# Nanobody substitutions against a Roadblock/LAMTOR2 domain

The target is a Roadblock/LAMTOR2 domain-containing protein from Ochrophyta.

Target sequence: MSGNQANEVDEVIKELKKNKGFHGFVIMNNDGIVIRHEQMEYKTAVHHAYLVLDLCAKAKDHIRQLFEAPENEVESLRLKTSFYEMIISQHGNFTLVVVQMEEAVIPKEAAAEAEEKKAE

Starting nanobody, numbered sequentially along the chain: QVQLVETGGGLVQPGGSLKLSCAASGSDLSDFLNGWYRQAPGKQRELVATMDADGDTNSEDSVKGRFTISRDNAKNTVYLQMNSLKPEDTAVYYCNASIISGKILFYWGQGTQVTVSS

The predicted pose of the binder on its target:
Amino acid sequence: MSGNQANEVDEVIKELKKNKGFHGFVIMNNDGIVIRHEQMEYKTAVHHAYLVLDLCAKAKDHIRQLFEAPENEVESLRLKTSFYEMIISQHGNFTLVVVQMEEAVIPKEAAAEAEEKKAE
Amino acid sequence: QVQLVETGGGLVQPGGSLKLSCAASGSDLSDFLNGWYRQAPGKQRELVATMDADGDTNSEDSVKGRFTISRDNAKNTVYLQMNSLKPEDTAVYYCNASIISGKILFYWGQGTQVTVSS
């Protein structure tokens, strides 16, 4: 990882961690090798790396077919499910995947599990 | 599997201090996103403070400057130092650890009561 790319990635991570909904991340290189991961088991990080790189490649290909250069360069993807938000961004030879959720929206399933655990 | 046990709650006068402890067994807390939540009677459980694997912290605005989360990795314990306590801080405080493994998994303690009253 070059010094400029490593510094840029570290700055992005610092900004994303300011989000109270931050839950974890994985960083991989263009070959799909996991470089760093936090609050995510390694096996899960590898699975994210594999699928996210494929998704990014397809997204870039499709956007390049839909729009003309230079306005057709995909810089990031943001995917939202019912409970999670995944932010995917590429910085040089590295891809960062962040998993987060809204801090004020505690998953009802997690709260129900806590209530069930207390009753036991 | 992680088991979490909170201690340190109690009755305290306004302006006082308490230090909560969350001892973990089963896994190292340093691999998790660690957090303290609280739930007052009739209210939803709310986030108070978090600490990530790098040791970076975040706090809810209502407790910023008054509450400090910390972690002792050797003791596998997370703490919440609560200063300048107000009646509004009265709640059951829960320790939480979360990790991504196919989904975000949350592990909760049983909670410890904090009561702030004259």

Nothing here was measured: all structures and effects on binding are computed predictions.

## The CDR loops on the target surface

The first mutant was D54S/N58K/K103R. In CDR2, D54 formed salt bridges with target K17 and R36, and N58 hydrogen-bonded to the backbone of target K17 and K18. In CDR3, K103 only grazed the target. Together, the substitutions were predicted to weaken binding greatly. The mutant could not be placed reliably, so its contacts could not explain the loss.

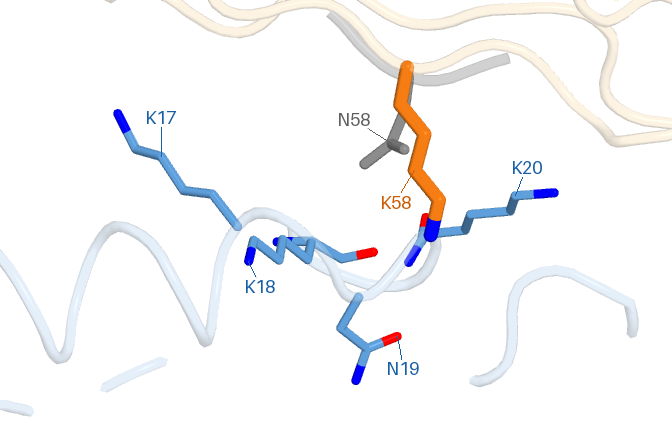
N58K overlaid on the earlier design's pose near target K17, K18 and K20, with the old side chain gray, the new one orange and target residues blue. Each close-up shows one of several predicted models, with close polar atoms joined by dashes; the discussion ignores those that don't recur across predictions.

Next came D31Y/G102T/F106V. D31 in CDR1 brushed target Q39, while in CDR3, G102 had no lasting contact and F106 lay against target H23, M101 and A110. Predicted binding diminished sharply, again without a trustworthy pose. Valine may have been too small to replace the ring, but it was never tried alone.

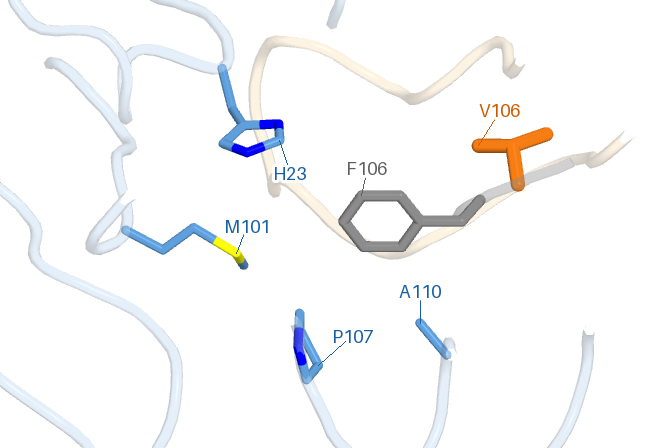
F106V overlaid on the earlier design's pose, with target H23, M101, P107 and A110.

L33R changed a CDR1 leucine that rested against target H23 and Q39. It was predicted to boost binding greatly and became the running best. The arginine kept the Q39 contact and hydrogen-bonded to the backbone of target F22. Its long side chain probably suited this site because it could both lie along the surface and donate a hydrogen bond to a loop carbonyl, which leucine cannot do.

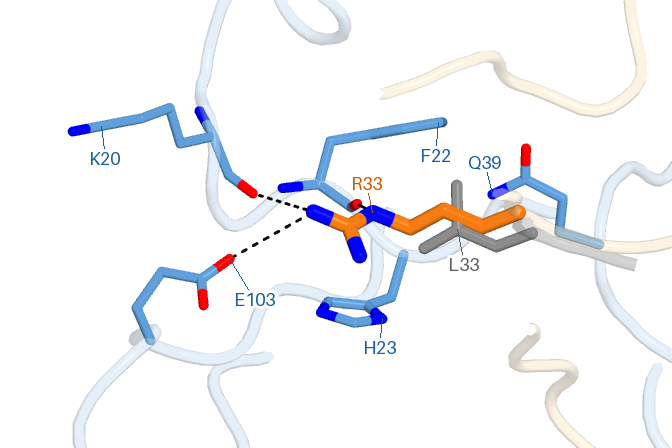
L33R with target K20, F22, H23 and Q39.

In F32N/I100R, the old F32 had only skimmed target Q39. I100 in CDR3 nestled against target H23, G24, M40 and V99, and its backbone paired with those of Q39 and E41. The mutant was predicted to be very harmful, and no dependable pose emerged. A charged arginine plausibly fitted poorly in this largely nonpolar site, although F32N may have contributed.

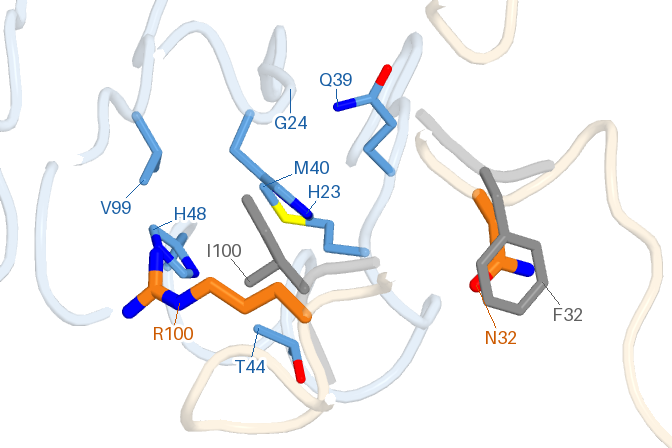
I100R and F32N, with target H23, G24, Q39, M40 and V99.

## The H23 patch and the Q39 loop

F106Y added a hydroxyl to the ring lying against target H23, M101 and P107. It was predicted to be harmless but no help, and was not kept. Tyrosine preserved those contacts, reached target I106 and hydrogen-bonded to H23. The new bond may only have repaid the cost of taking the hydroxyl out of water.

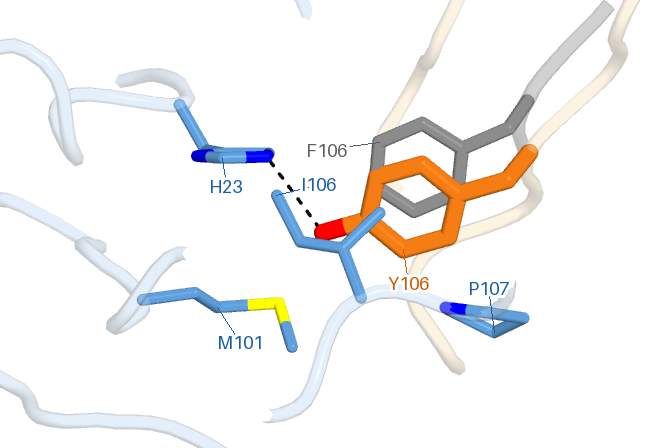
F106Y with target H23, M101, I106 and P107.

D52N/F106Y paired the same substitution with one in CDR2, where D52 touched target K17 and Q39. This mutant was predicted to strengthen binding, and both substitutions entered the running best. N52 lay against target F22 and hydrogen-bonded to Q39, while Y106 again bonded to H23. Since F106Y alone had been neutral, D52N probably made the difference, perhaps because an amide can donate a hydrogen bond and brings no negative charge near target E38.

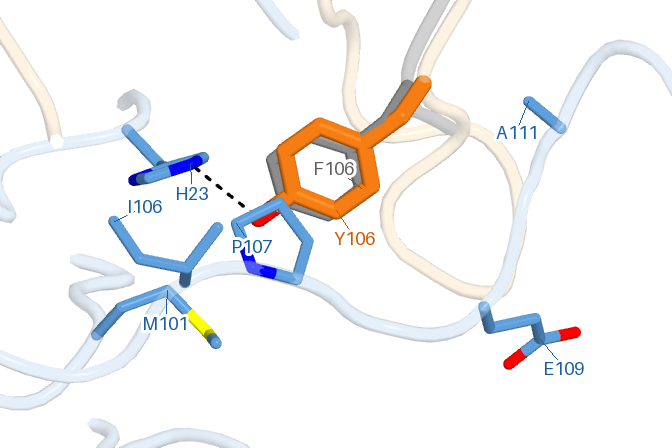
F106Y in the double mutant, with target H23, I106, P107 and A111.

A53S altered a CDR2 residue that touched target Q39 and hydrogen-bonded to it through the backbone. Predicted binding was essentially unchanged, so alanine stayed. Serine kept both interactions, and its hydroxyl apparently found nothing useful to do.

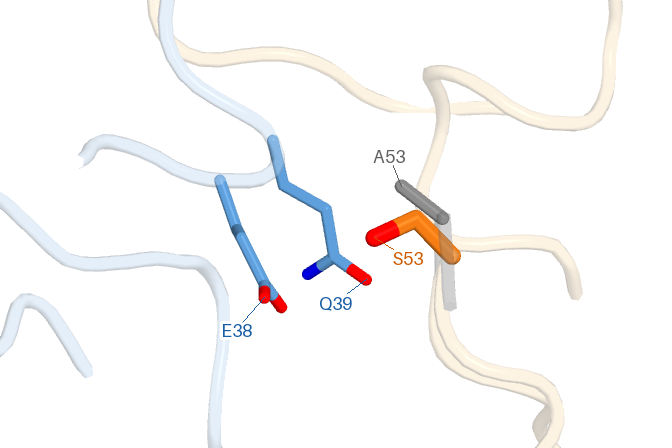
A53S beside target E38 and Q39.

## CDR2 beside K17

D54S/N58K revisited two earlier substitutions, now without K103R. D54 formed a salt bridge with target K17, despite lying near the like-charged E38. N58 bonded to the K17 backbone and touched target K20. The pair was predicted to diminish binding severely.

S54 hydrogen-bonded to K17 and E38, but the salt bridge was gone, and K58 touched K20 without the backbone bond. Removing an acid and adding a base beside target lysines was probably unfavorable, though the two effects could not be separated.

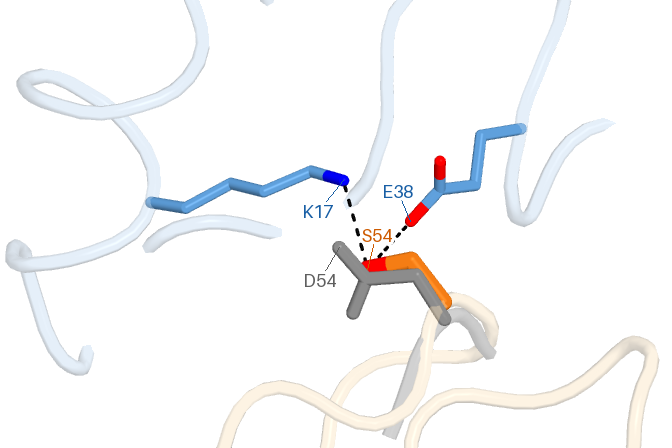
D54S with target K17 and E38.

F32Y/D56N/G102D changed one residue in each CDR. F32 and D56 made only glancing contact with target Q39 and K17, respectively, and the G102 backbone hydrogen-bonded to target T44. The combination was predicted to be helpful, and all three substitutions joined the running best.

N56 settled against K17, while Y32 and D102 stayed at the margins, and the backbone bond to T44 passed to binder S101. These small shifts did not reveal which substitution mattered.

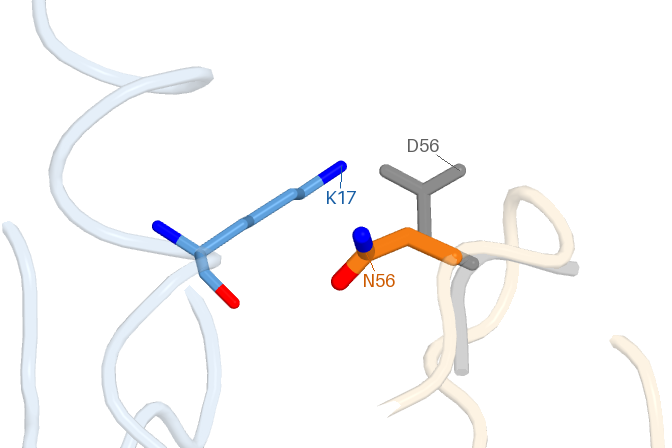
D56N beside target K17.

The next mutant, A53P/N56G/D102S, replaced the alanine bonded to target Q39, the asparagine resting on K17 and the aspartate grazing T44. A large loss of binding was predicted. P53 lacked the backbone bond to Q39, binder N52 also lost its hold on Q39, and G56 made no consistent contact. Proline has no backbone NH to donate and restricts loop shape, making it a plausible cause, but it was not isolated.

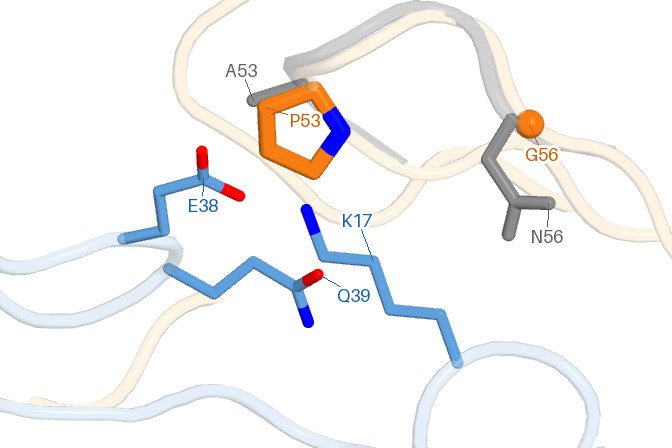
A53P and N56G with target K17, E38 and Q39.

## Around E41 and K17

I99E placed an acid in CDR3 where isoleucine lay along target Q39, M40 and E41. This single substitution was predicted to be strongly harmful. Glutamate lost that packing and sat close to the negative charge of E41, while binder I100 and S101 lost their hydrogen bonds to E41. Repulsion probably disturbed the neighboring stretch of the loop as well.

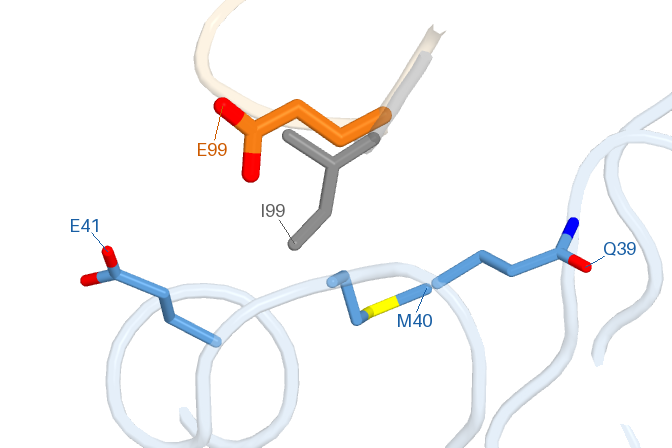
I99E with target Q39, M40 and E41.

N56Q lengthened the amide resting on target K17. It was predicted neither to strengthen nor to weaken binding, and was dropped. Q56 gained a hydrogen bond to the K17 backbone, but binder D54 lost its packing against that lysine, so the changes may have canceled out.

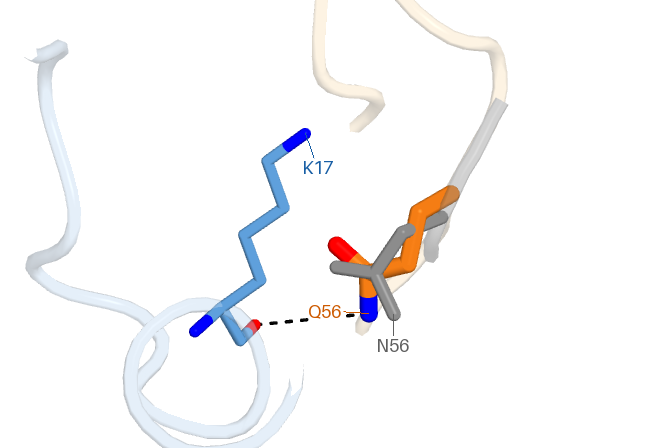
N56Q beside target K17.

I99Y/S101N involved the isoleucine along target Q39, M40 and E41, and a serine that hydrogen-bonded to E41 and, through its backbone, to T44. The mutant was predicted to weaken binding. Y99 touched the same residues as isoleucine, and N101 kept the T44 bond but not the one to E41. Losing the serine hydroxyl was a plausible cause, although tyrosine may have carried its own cost.

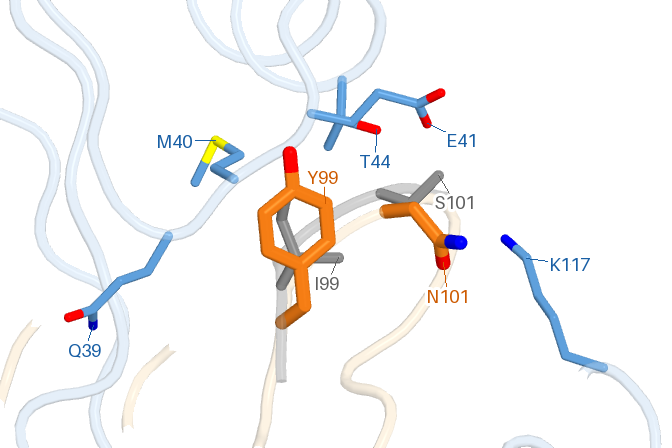
I99Y and S101N with target Q39, M40, E41 and T44.

N52D/A53G/N56D restored two starting aspartates and trimmed the alanine. N52 and A53 had both touched and hydrogen-bonded to target Q39, and N56 had leaned on K17. Binding was predicted to diminish.

Both aspartates formed salt bridges with K17, but D52 gave up target F22 and Q39 and lay near E38. G53 kept only the backbone bond. Contact with Q39 may have been worth more than extra salt bridges to an exposed lysine, consistent with the earlier D52N result.

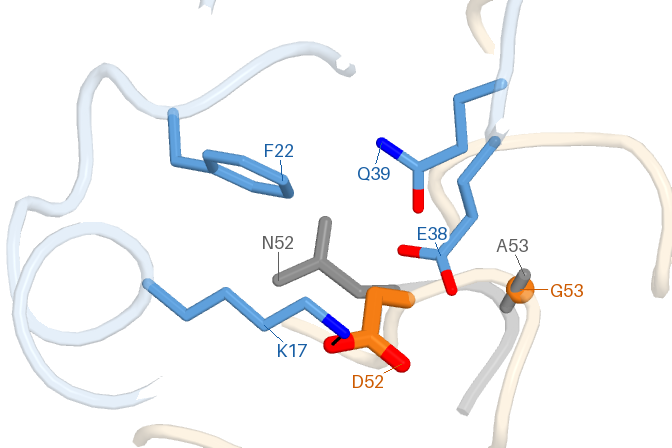
N52D and A53G with target K17, F22, E38 and Q39.

N56T/I99F exchanged the asparagine on target K17 and the isoleucine along Q39, M40 and E41. The pair was predicted to be harmless, without improving on the running best. T56 only brushed K17, while F99 covered the same residues as isoleucine. Position 99 therefore seemed able to accommodate a nonpolar ring.

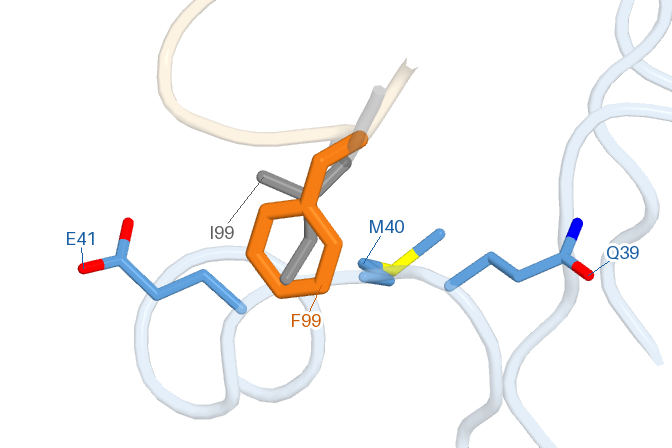
I99F with target Q39, M40 and E41.

## The rim of the interface

D31Q/T50V changed a CDR1 residue that skimmed target Q39 and a CDR2 residue that skimmed target K20. No appreciable effect on binding was predicted, and neither substitution was kept. Both new side chains remained peripheral, probably too loosely engaged for their chemistry to matter.

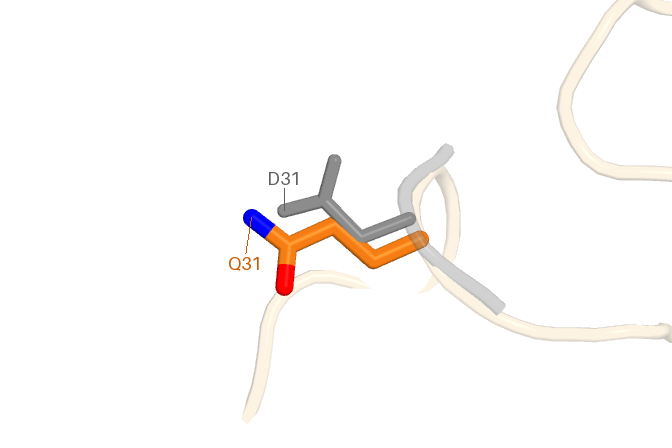
D31Q, with no target residue close enough to be drawn.

## The interface as a whole

The best design overall carried F32Y/L33R/D52N/D56N/G102D/F106Y. It had a confidently modeled interface and was predicted to bind far more strongly than the starting nanobody.

Final sequence: QVQLVETGGGLVQPGGSLKLSCAASGSDLSDYRNGWYRQAPGKQRELVATMNADGNTNSEDSVKGRFTISRDNAKNTVYLQMNSLKPEDTAVYYCNASIISDKILYYWGQGTQVTVSS

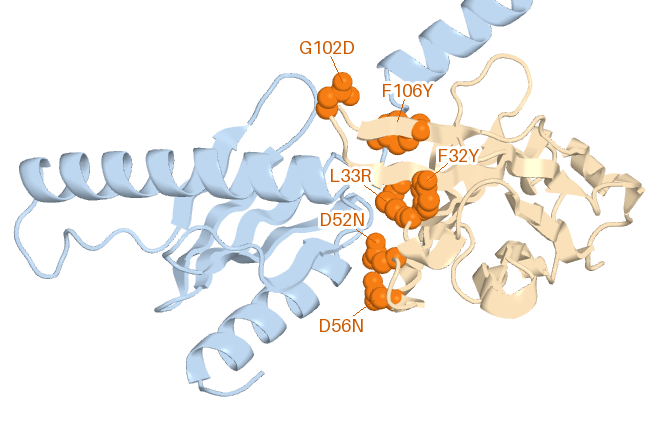
The final complex, with the target pale blue, the binder pale orange and side chains that differ from the start shown as orange spheres.

The predictions favor a binder that combines hydrogen bonds to the target's loops with nonpolar packing around target H23. The clearest gain came from arginine at binder position 33, which in the final design bonded to the backbone of target K20 and F22. In CDR2, the predictions favor a neutral amide at 52 and a small residue at 53, alanine or serine, to engage target Q39. They also favor keeping D54 and N58 beside target K17, while position 56 accepts several neutral polar side chains.

In CDR3, the favored pattern is isoleucine or phenylalanine at 99, isoleucine at 100 against target M40 and V99, serine at 101 facing target E41, and an aromatic ring at 106 against target H23. An acid at 99 is the clearest thing to avoid. Proline at 53, arginine at 100, valine at 106 and the D54S/N58K pair also look risky, although each was seen only as part of a combined change.